Minibinder variants against a HEAT repeat protein from Shinella

The binder covers a mostly helical surface of its target, a HEAT repeat protein from Shinella. Leucines, valines, an alanine and a tryptophan form a nonpolar patch there, with glutamines and acidic side chains alongside. Every structure and outcome described here comes from a model's prediction, not from an experiment.

Target sequence, possibly one domain of the protein: MNRSYWSRPVTFETTTLGVYRTISSTAEAARVLLDDWPVDEGAAWSVAQQKCLVALEGGIDHEEARQAFLKAAEEAGVFVRDS

Starting binder sequence: SEEVIRLLKRLHEIVSQEPPDEEELRRVLEEHRDSRDPALRFARPLFSKLVLEGGPRGVRNARTIAGLFIEMLEQ

Modelled complex:
């Protein structure tokens, strides 16, 4: 059973202006933060990476990773449309 | 998993060196190349990118992330 799926997806604007993506899992969030994010630093960004790692390892609820992703988006100026 | 914990502790040790031992980093990441553990599948590309492609800033980020993980384990 894969417990990485979130009950509420997140829809956010990608690094391409006007292009939106919807994610619904910690694994997806982790890849976005690594591969498709406008910054590669920041306190919230670092925390979001760590929270994703711990959630995937089974150490915290995946909702905590989701909330950390939202804070990283706020920090990076990434517009979130549906969360 | 004990495998993820051991990897992250070793990675933290590597990225705490000045300069980081990049050859040892590559060896350690290669040892876990075929893991099906979701955390390992995320950790490997994360640390590879930060340390090998991210310059001094990437190394600092890697150190912070590994450190935060270890701190959580010690609570």

At the start, helix 3 of the 75-residue binder lies against the target's Ala30, Leu34, Leu53 and Leu56, while helix 4 follows the target helix from Trp45 to Val54. All mutations are in the binder. Each design is made from, and compared with, the incumbent, meaning the best design so far.

1. Is alanine 39 to aspartate, together with phenylalanine 42 to tryptophan, an upgrade? No, it is a predicted downgrade. In helix 3, Ala39 sits against the target's Leu56 and Glu57, and Phe42 against its Ala30, Leu53 and Leu56. The mutant cannot be placed reliably on the target. Charge repulsion at 39 or crowding at 42 could be responsible, but the pairing leaves this unresolved.

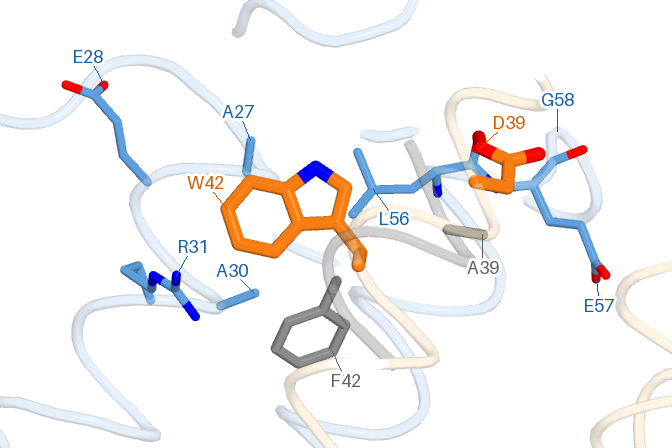
Phenylalanine 42 to tryptophan and alanine 39 to aspartate, with old side chains gray, new ones orange and target residues, including Ala30, Leu56 and Glu57, blue. In every panel, a dashed line is a polar contact in that particular model; the text counts only contacts that most of the models share.

2. Would you expect alanine 43 to glycine, plus leucine 68 to methionine, to destabilise the complex? No, predicted stability stays about the same. Binder position 43 only grazes the target's Leu53 either way, and methionine, another flexible nonpolar residue, takes over leucine's contacts with target Val47 and Gln50. The binder's Leu73 also reaches target Glu57, but neither mutation is kept.

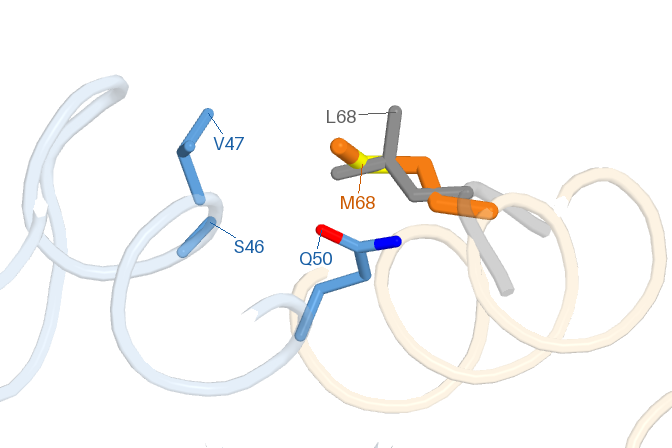
Leucine 68 to methionine, beside the target's Ser46, Val47 and Gln50.

3. Does asparagine 61 to isoleucine compromise binding relative to the incumbent? Yes, predicted binding suffers badly. Asn61, in helix 4, hydrogen bonds to the backbone of the target's Asp40 and rests against its Trp45. An isoleucine side chain cannot make that bond, which may be why no dependable arrangement of the complex emerges.

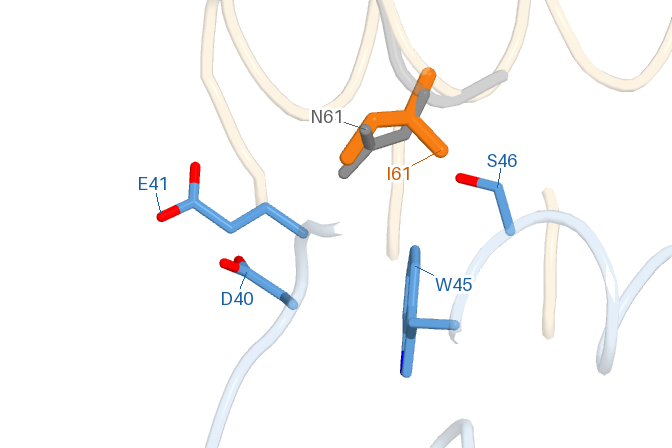
Asparagine 61 to isoleucine, with the target's Asp40, Glu41, Trp45 and Ser46.

4. Is leucine 46 to isoleucine an upgrade? No, it is computed to be a downgrade. Leu46, in helix 3, only brushes the target's Leu34 and Gln49, yet the mutant's placement is uncertain. Such light contacts explain little. Branching closer to the backbone may disturb the binder's own helix or packing.

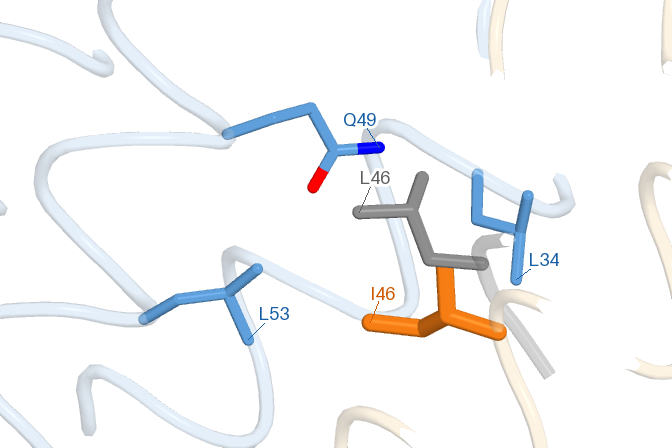
Leucine 46 to isoleucine, near the target's Leu34, Gln49 and Leu53.

5. Would you expect leucine 8 to tyrosine, with isoleucine 65 to phenylalanine, to destabilise the complex? No, the modelled complex is about as stable as before. In helix 1, Tyr8 gives up most of leucine's contact with target Leu53. In helix 4, Phe65 picks up that same residue, leaving the target's Ser46 but keeping its Gln49 and Gln50. Among other shifts, the binder's Ser1 and Val4 let go of target Glu57, while binder Ala39 gains a backbone hydrogen bond to it. Gains and losses may cancel, and the incumbent stays.

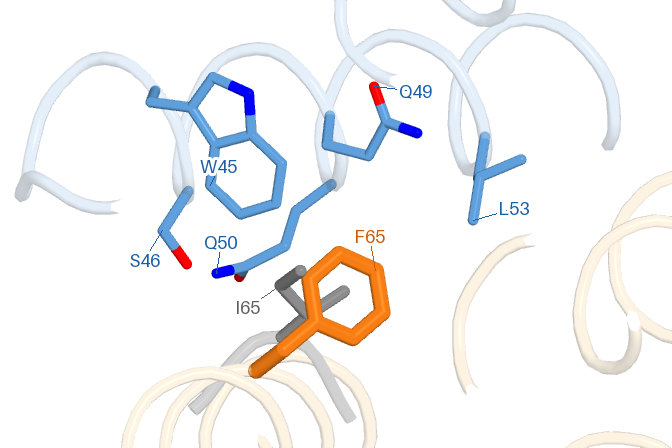
Isoleucine 65 to phenylalanine, with the target's Ser46, Gln49, Gln50 and Leu53.

6. Does leucine 50 to valine compromise binding? Yes, severely, according to the prediction. Leu50, in helix 3, just reaches the target's Trp45, and with valine there is no trustworthy picture of the interface. That faint contact hardly accounts for so large a loss, so the shorter, branched side chain may also support the binder's fold less well.

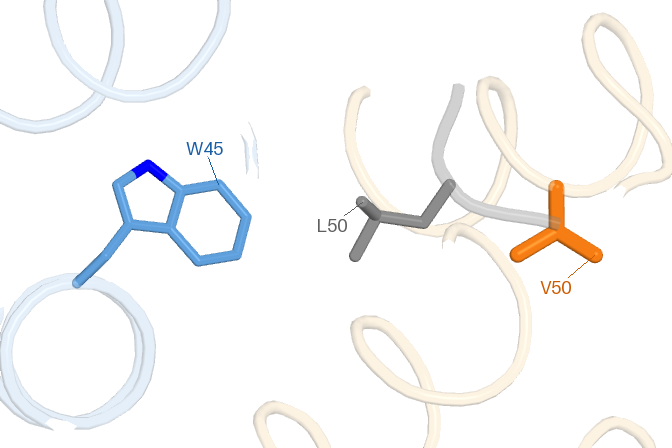
Leucine 50 to valine near the target's Trp45, with the variant laid onto the earlier design's pose.

7. Is alanine 39 to serine an upgrade? No, the prediction is a downgrade. Alanine's methyl group fits against the target's Leu56 and Glu57, and adding a hydroxyl leaves the binder without a well-defined position. The site may be too snug, or too sheltered from water, for even a small polar group.

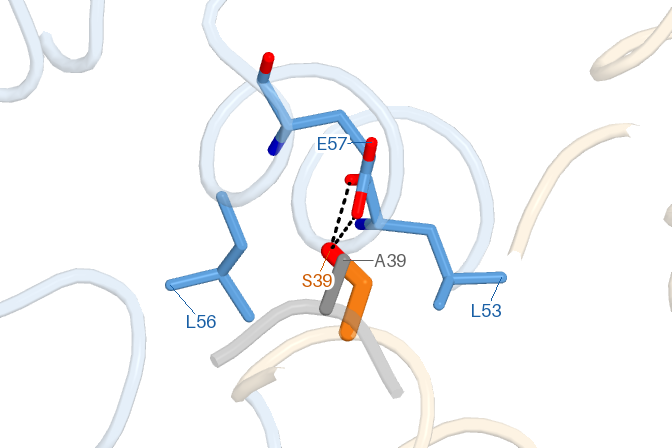
Alanine 39 to serine, beside the target's Leu53, Leu56 and Glu57.

8. Would you expect phenylalanine 42 to asparagine to destabilise the complex? No, computed stability is roughly unchanged. Asparagine still meets the target's Ala30 and Leu56, though not its Leu53. Elsewhere, binder Arg57 loses its salt bridge to target Asp40, binder Ile65 leaves target Gln50, and binder Leu73 gains target Glu57. The aromatic ring appears dispensable, but the mutation is not carried forward.

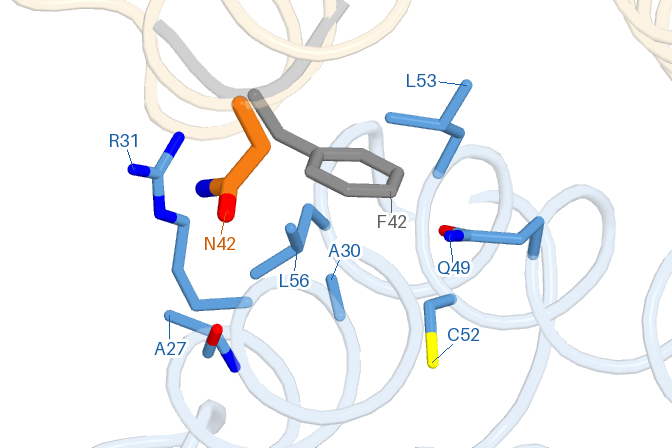
Phenylalanine 42 to asparagine, among target residues including Ala30, Leu53 and Leu56.

9. Does asparagine 61 to phenylalanine compromise binding? Yes, binding is predicted to be far worse. A ring might seem a good partner for the target's Trp45, but it cannot replace asparagine's hydrogen bond to the backbone of target Asp40, and the mutant finds no convincing fit. As with isoleucine, a nonpolar side chain seems ill suited here.

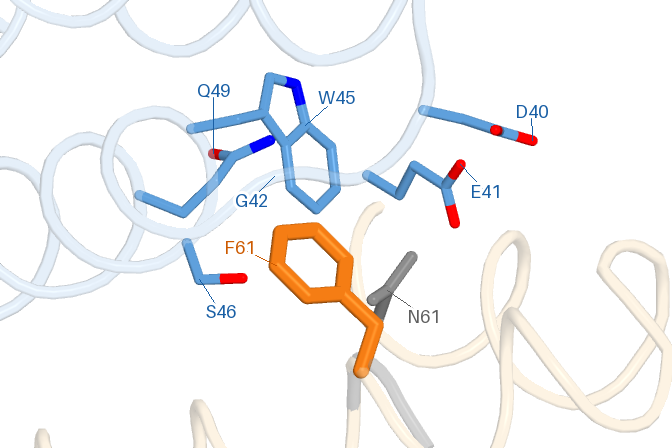
Asparagine 61 to phenylalanine, laid onto the earlier design's pose, near the target's Asp40, Trp45 and Ser46.

10. Is arginine 41 to glutamine, combined with leucine 68 to lysine, an upgrade? Yes, it is a predicted upgrade, and this design becomes the incumbent. In helix 3, Arg41 has no lasting target contact, whereas Gln41 lightly touches the target's Arg31. In helix 4, Lys68 keeps target Gln50 but leaves target Val47. The binder's Phe42 gains target Gln49, and binder Phe69 and Leu73 gain target Glu57, although the salt bridge to target Asp40 is lost. Removing a positive charge near the target's arginine may help, but neither mutation can be credited alone.

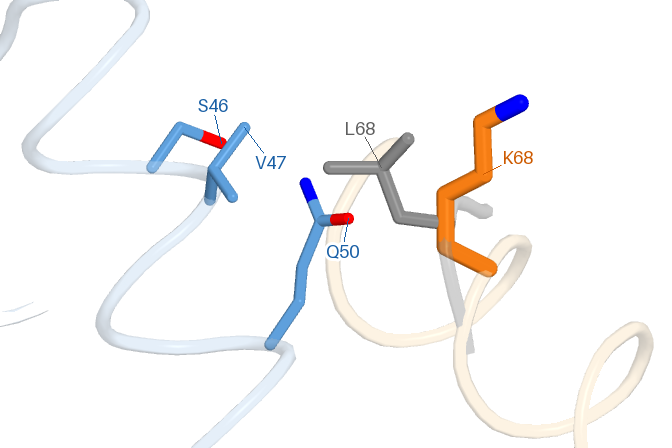
Leucine 68 to lysine, beside the target's Ser46, Val47 and Gln50.

11. Would you expect phenylalanine 42 to isoleucine to destabilise the complex? No, the complex is predicted to be stabilised, and the mutation is kept. Isoleucine holds on to the target's Ala30, Leu53 and Leu56, and exchanges target Gln49 for Arg31. Since asparagine only matches the ring in an earlier background, this patch plausibly prefers a side chain that is both compact and nonpolar.

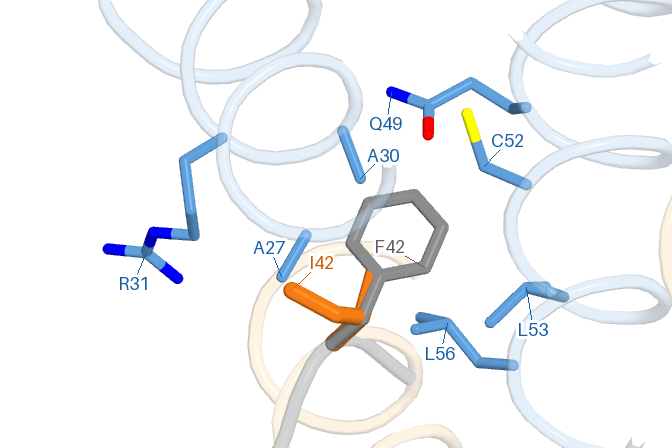
Phenylalanine 42 to isoleucine, with the target's Ala30, Arg31, Gln49, Leu53 and Leu56.

12. Does asparagine 61 to phenylalanine compromise binding when made in the present incumbent? Yes, the predicted loss is again large. Here Asn61 hydrogen bonds to the target's Ser46, and its replacement leaves the docking unresolved. Asparagine's partner has changed but the outcome has not, which suggests that a small polar residue matters more than any one bond.

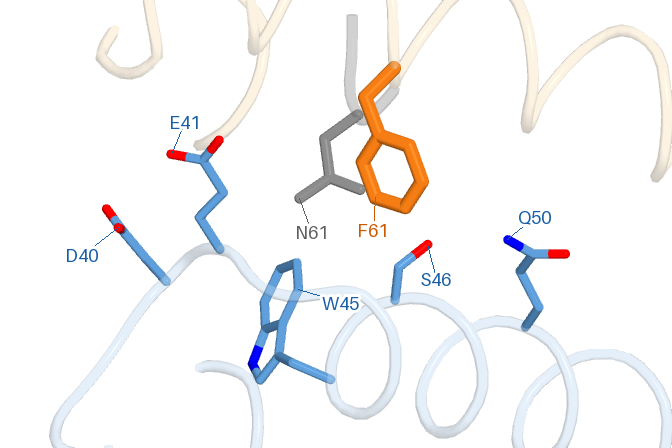
Asparagine 61 to phenylalanine, with the target's Asp40, Trp45, Ser46 and Gln50.

13. Is alanine 39 to arginine an upgrade? No, it is a steep downgrade in the model. Ala39 rests on the target's Glu57 in this incumbent. Arginine keeps that contact, adds a salt bridge to it and reaches target Leu56, while binder Gln41 gains a backbone hydrogen bond to target Arg31. These contacts look favorable and do not explain the result. Fitting a long side chain into an alanine's space may cost more than the salt bridge repays.

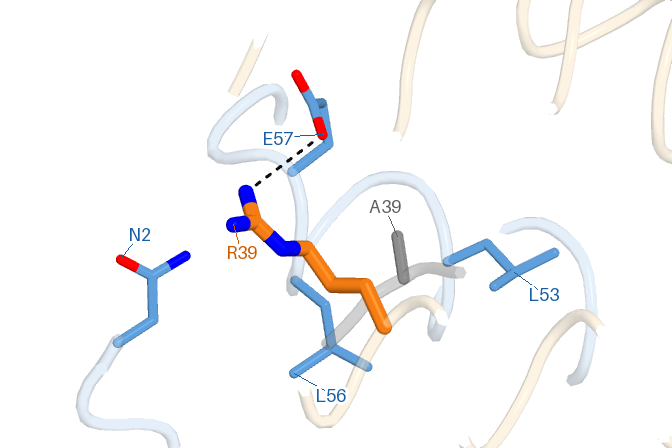
Alanine 39 to arginine, with the target's Asn2, Leu53, Leu56 and Glu57.

14. Would you expect phenylalanine 69 to alanine to destabilise the complex? No, the modelled complex is greatly stabilised, and Ala69 joins the incumbent. Phe69, in helix 4, lies across the target's Leu53, Val54 and Glu57, whereas alanine merely skims that valine. The binder's Ile42 shifts from target Arg31 to Cys52, and binder Met72 gains target Gln50. A reasonable inference is that the ring, despite its contacts, keeps the surrounding helices from seating well.

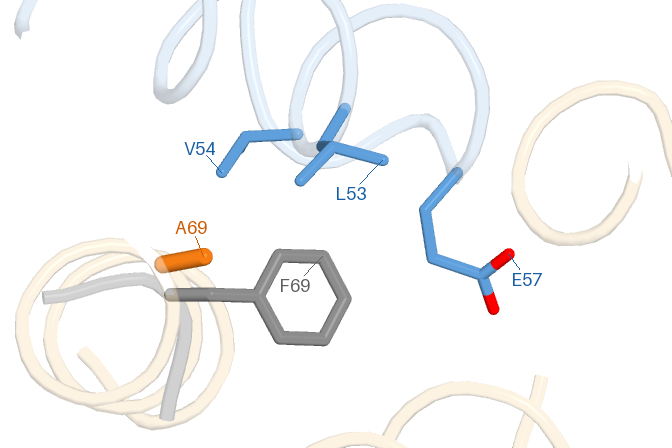
Phenylalanine 69 to alanine, facing the target's Leu53, Val54 and Glu57.

15. Does lysine 68 to glutamate compromise binding? No, predicted binding about matches that of the incumbent, which stays. Both side chains lean on the target's uncharged Gln50, which may be why reversing the charge matters little. Binder Pro38 loses target Leu56 and binder Ile42 loses target Cys52, at no evident cost.

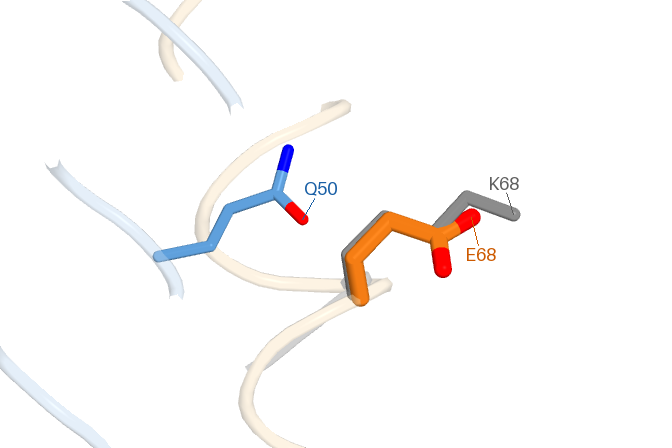
Lysine 68 to glutamate, beside the target's Gln50.

16. Is alanine 43 to valine, along with leucine 50 to proline, an upgrade? No, it is a large predicted downgrade. Val43, like alanine, scarcely meets the target's Leu53, while Pro50 abandons the packing that leucine now makes on target Trp45. Binder Lys49 loses its hydrogen bond to the backbone of target Leu34, and helix 3 sheds other contacts, although the binder's Leu8 and Asn61 gain some. Proline lacks the backbone hydrogen that a helix relies on and is the likelier culprit, but valine may contribute.

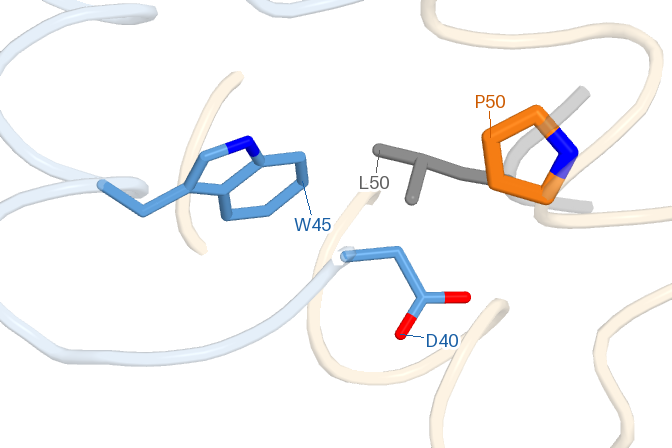
Leucine 50 to proline, near the target's Asp40 and Trp45.

17. Would you expect serine 1 to arginine to destabilise the complex? Yes, the complex is predicted to be less stable. At the binder's amino terminus, Ser1 hydrogen bonds to the target's Glu57 through both backbone and side chain. Arginine keeps only the backbone bond, and binder Leu73 loses its contact with the same glutamate. An opposite charge is apparently no substitute for a well-placed hydroxyl here.

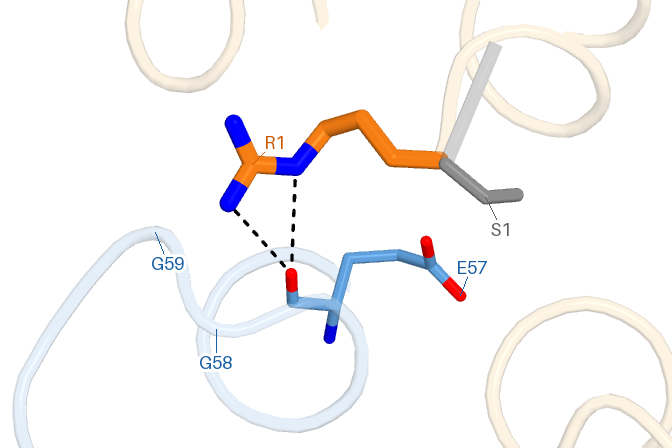
Serine 1 to arginine, with the target's Glu57, Gly58 and Gly59.

18. Does threonine 64 to isoleucine compromise binding? No, computed binding is about level, and threonine stays. Either residue in this part of helix 4 makes only glancing contact with the target's Ser46 and Gln50, so the hydroxyl probably contributes little. Binder Pro38 slips off target Leu56 without a clear penalty.

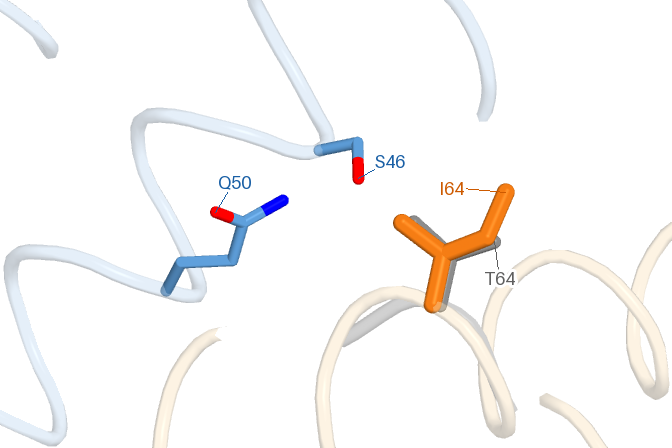
Threonine 64 to isoleucine, near the target's Ser46 and Gln50.

19. Is lysine 68 to serine an upgrade? No, the prediction is more of a sidegrade, and lysine is retained. Serine still touches the target's Gln50, while binder Ile42 trades target Cys52 for Arg31. Together with the glutamate result, this suggests that position 68 needs neither lysine's length nor its charge.

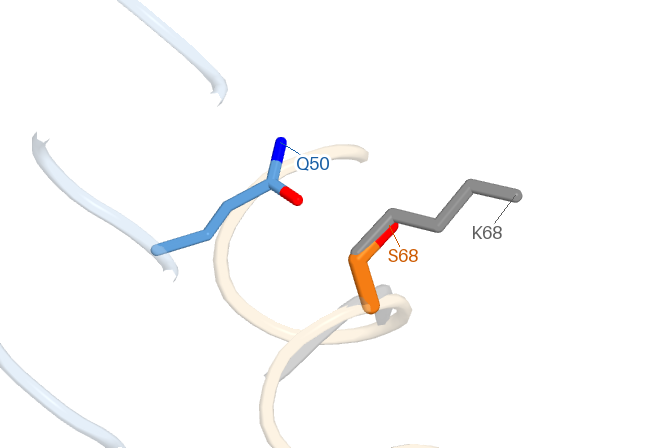
Lysine 68 to serine, beside the target's Gln50.

The best overall is design 14, which carries arginine 41 to glutamine, phenylalanine 42 to isoleucine, leucine 68 to lysine and phenylalanine 69 to alanine. It is predicted to be far better than the start, and its interface is modelled with confidence.

Final binder sequence: SEEVIRLLKRLHEIVSQEPPDEEELRRVLEEHRDSRDPALQIARPLFSKLVLEGGPRGVRNARTIAGKAIEMLEQ

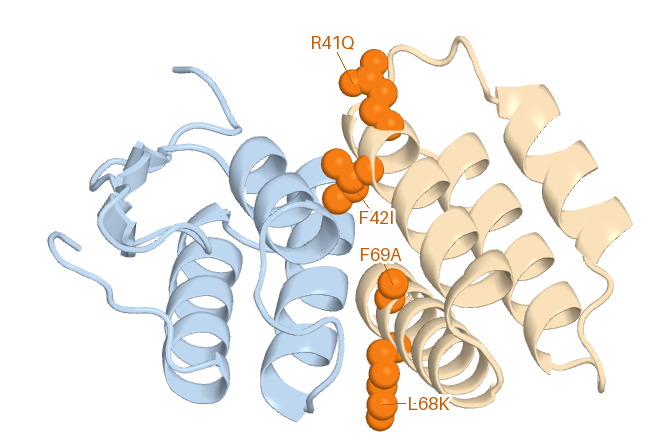
The whole final complex, with the target pale blue, the binder pale orange and the side chains that differ from the start as orange spheres.

The predictions favor a binder that meets the target's nonpolar patch with modestly sized aliphatic side chains. That means alanine at 39 against target Leu56 and Glu57, isoleucine at 42 among target Ala30, Cys52, Leu53 and Leu56, and alanine in place of a ring at 69. Leucine is preferred at 46, against target Leu34 and Gln49, and at 50, against target Trp45. The binder's Ile65, Met72 and Leu73 extend the packing along the target helix.

Among polar residues, the predictions favor serine at 1, bonded to target Glu57, and asparagine at 61, even though it shows no steady target contact in the final complex. Binder Lys49 bonds to the backbone of target Leu34 but is never varied. Positions 64 and 68 tolerate the alternatives tried. The changes to avoid, on this computed evidence, are larger or polar residues at 39, nonpolar ones at 61, arginine at 1, branching next to the backbone at 46 or 50, and probably proline at 50.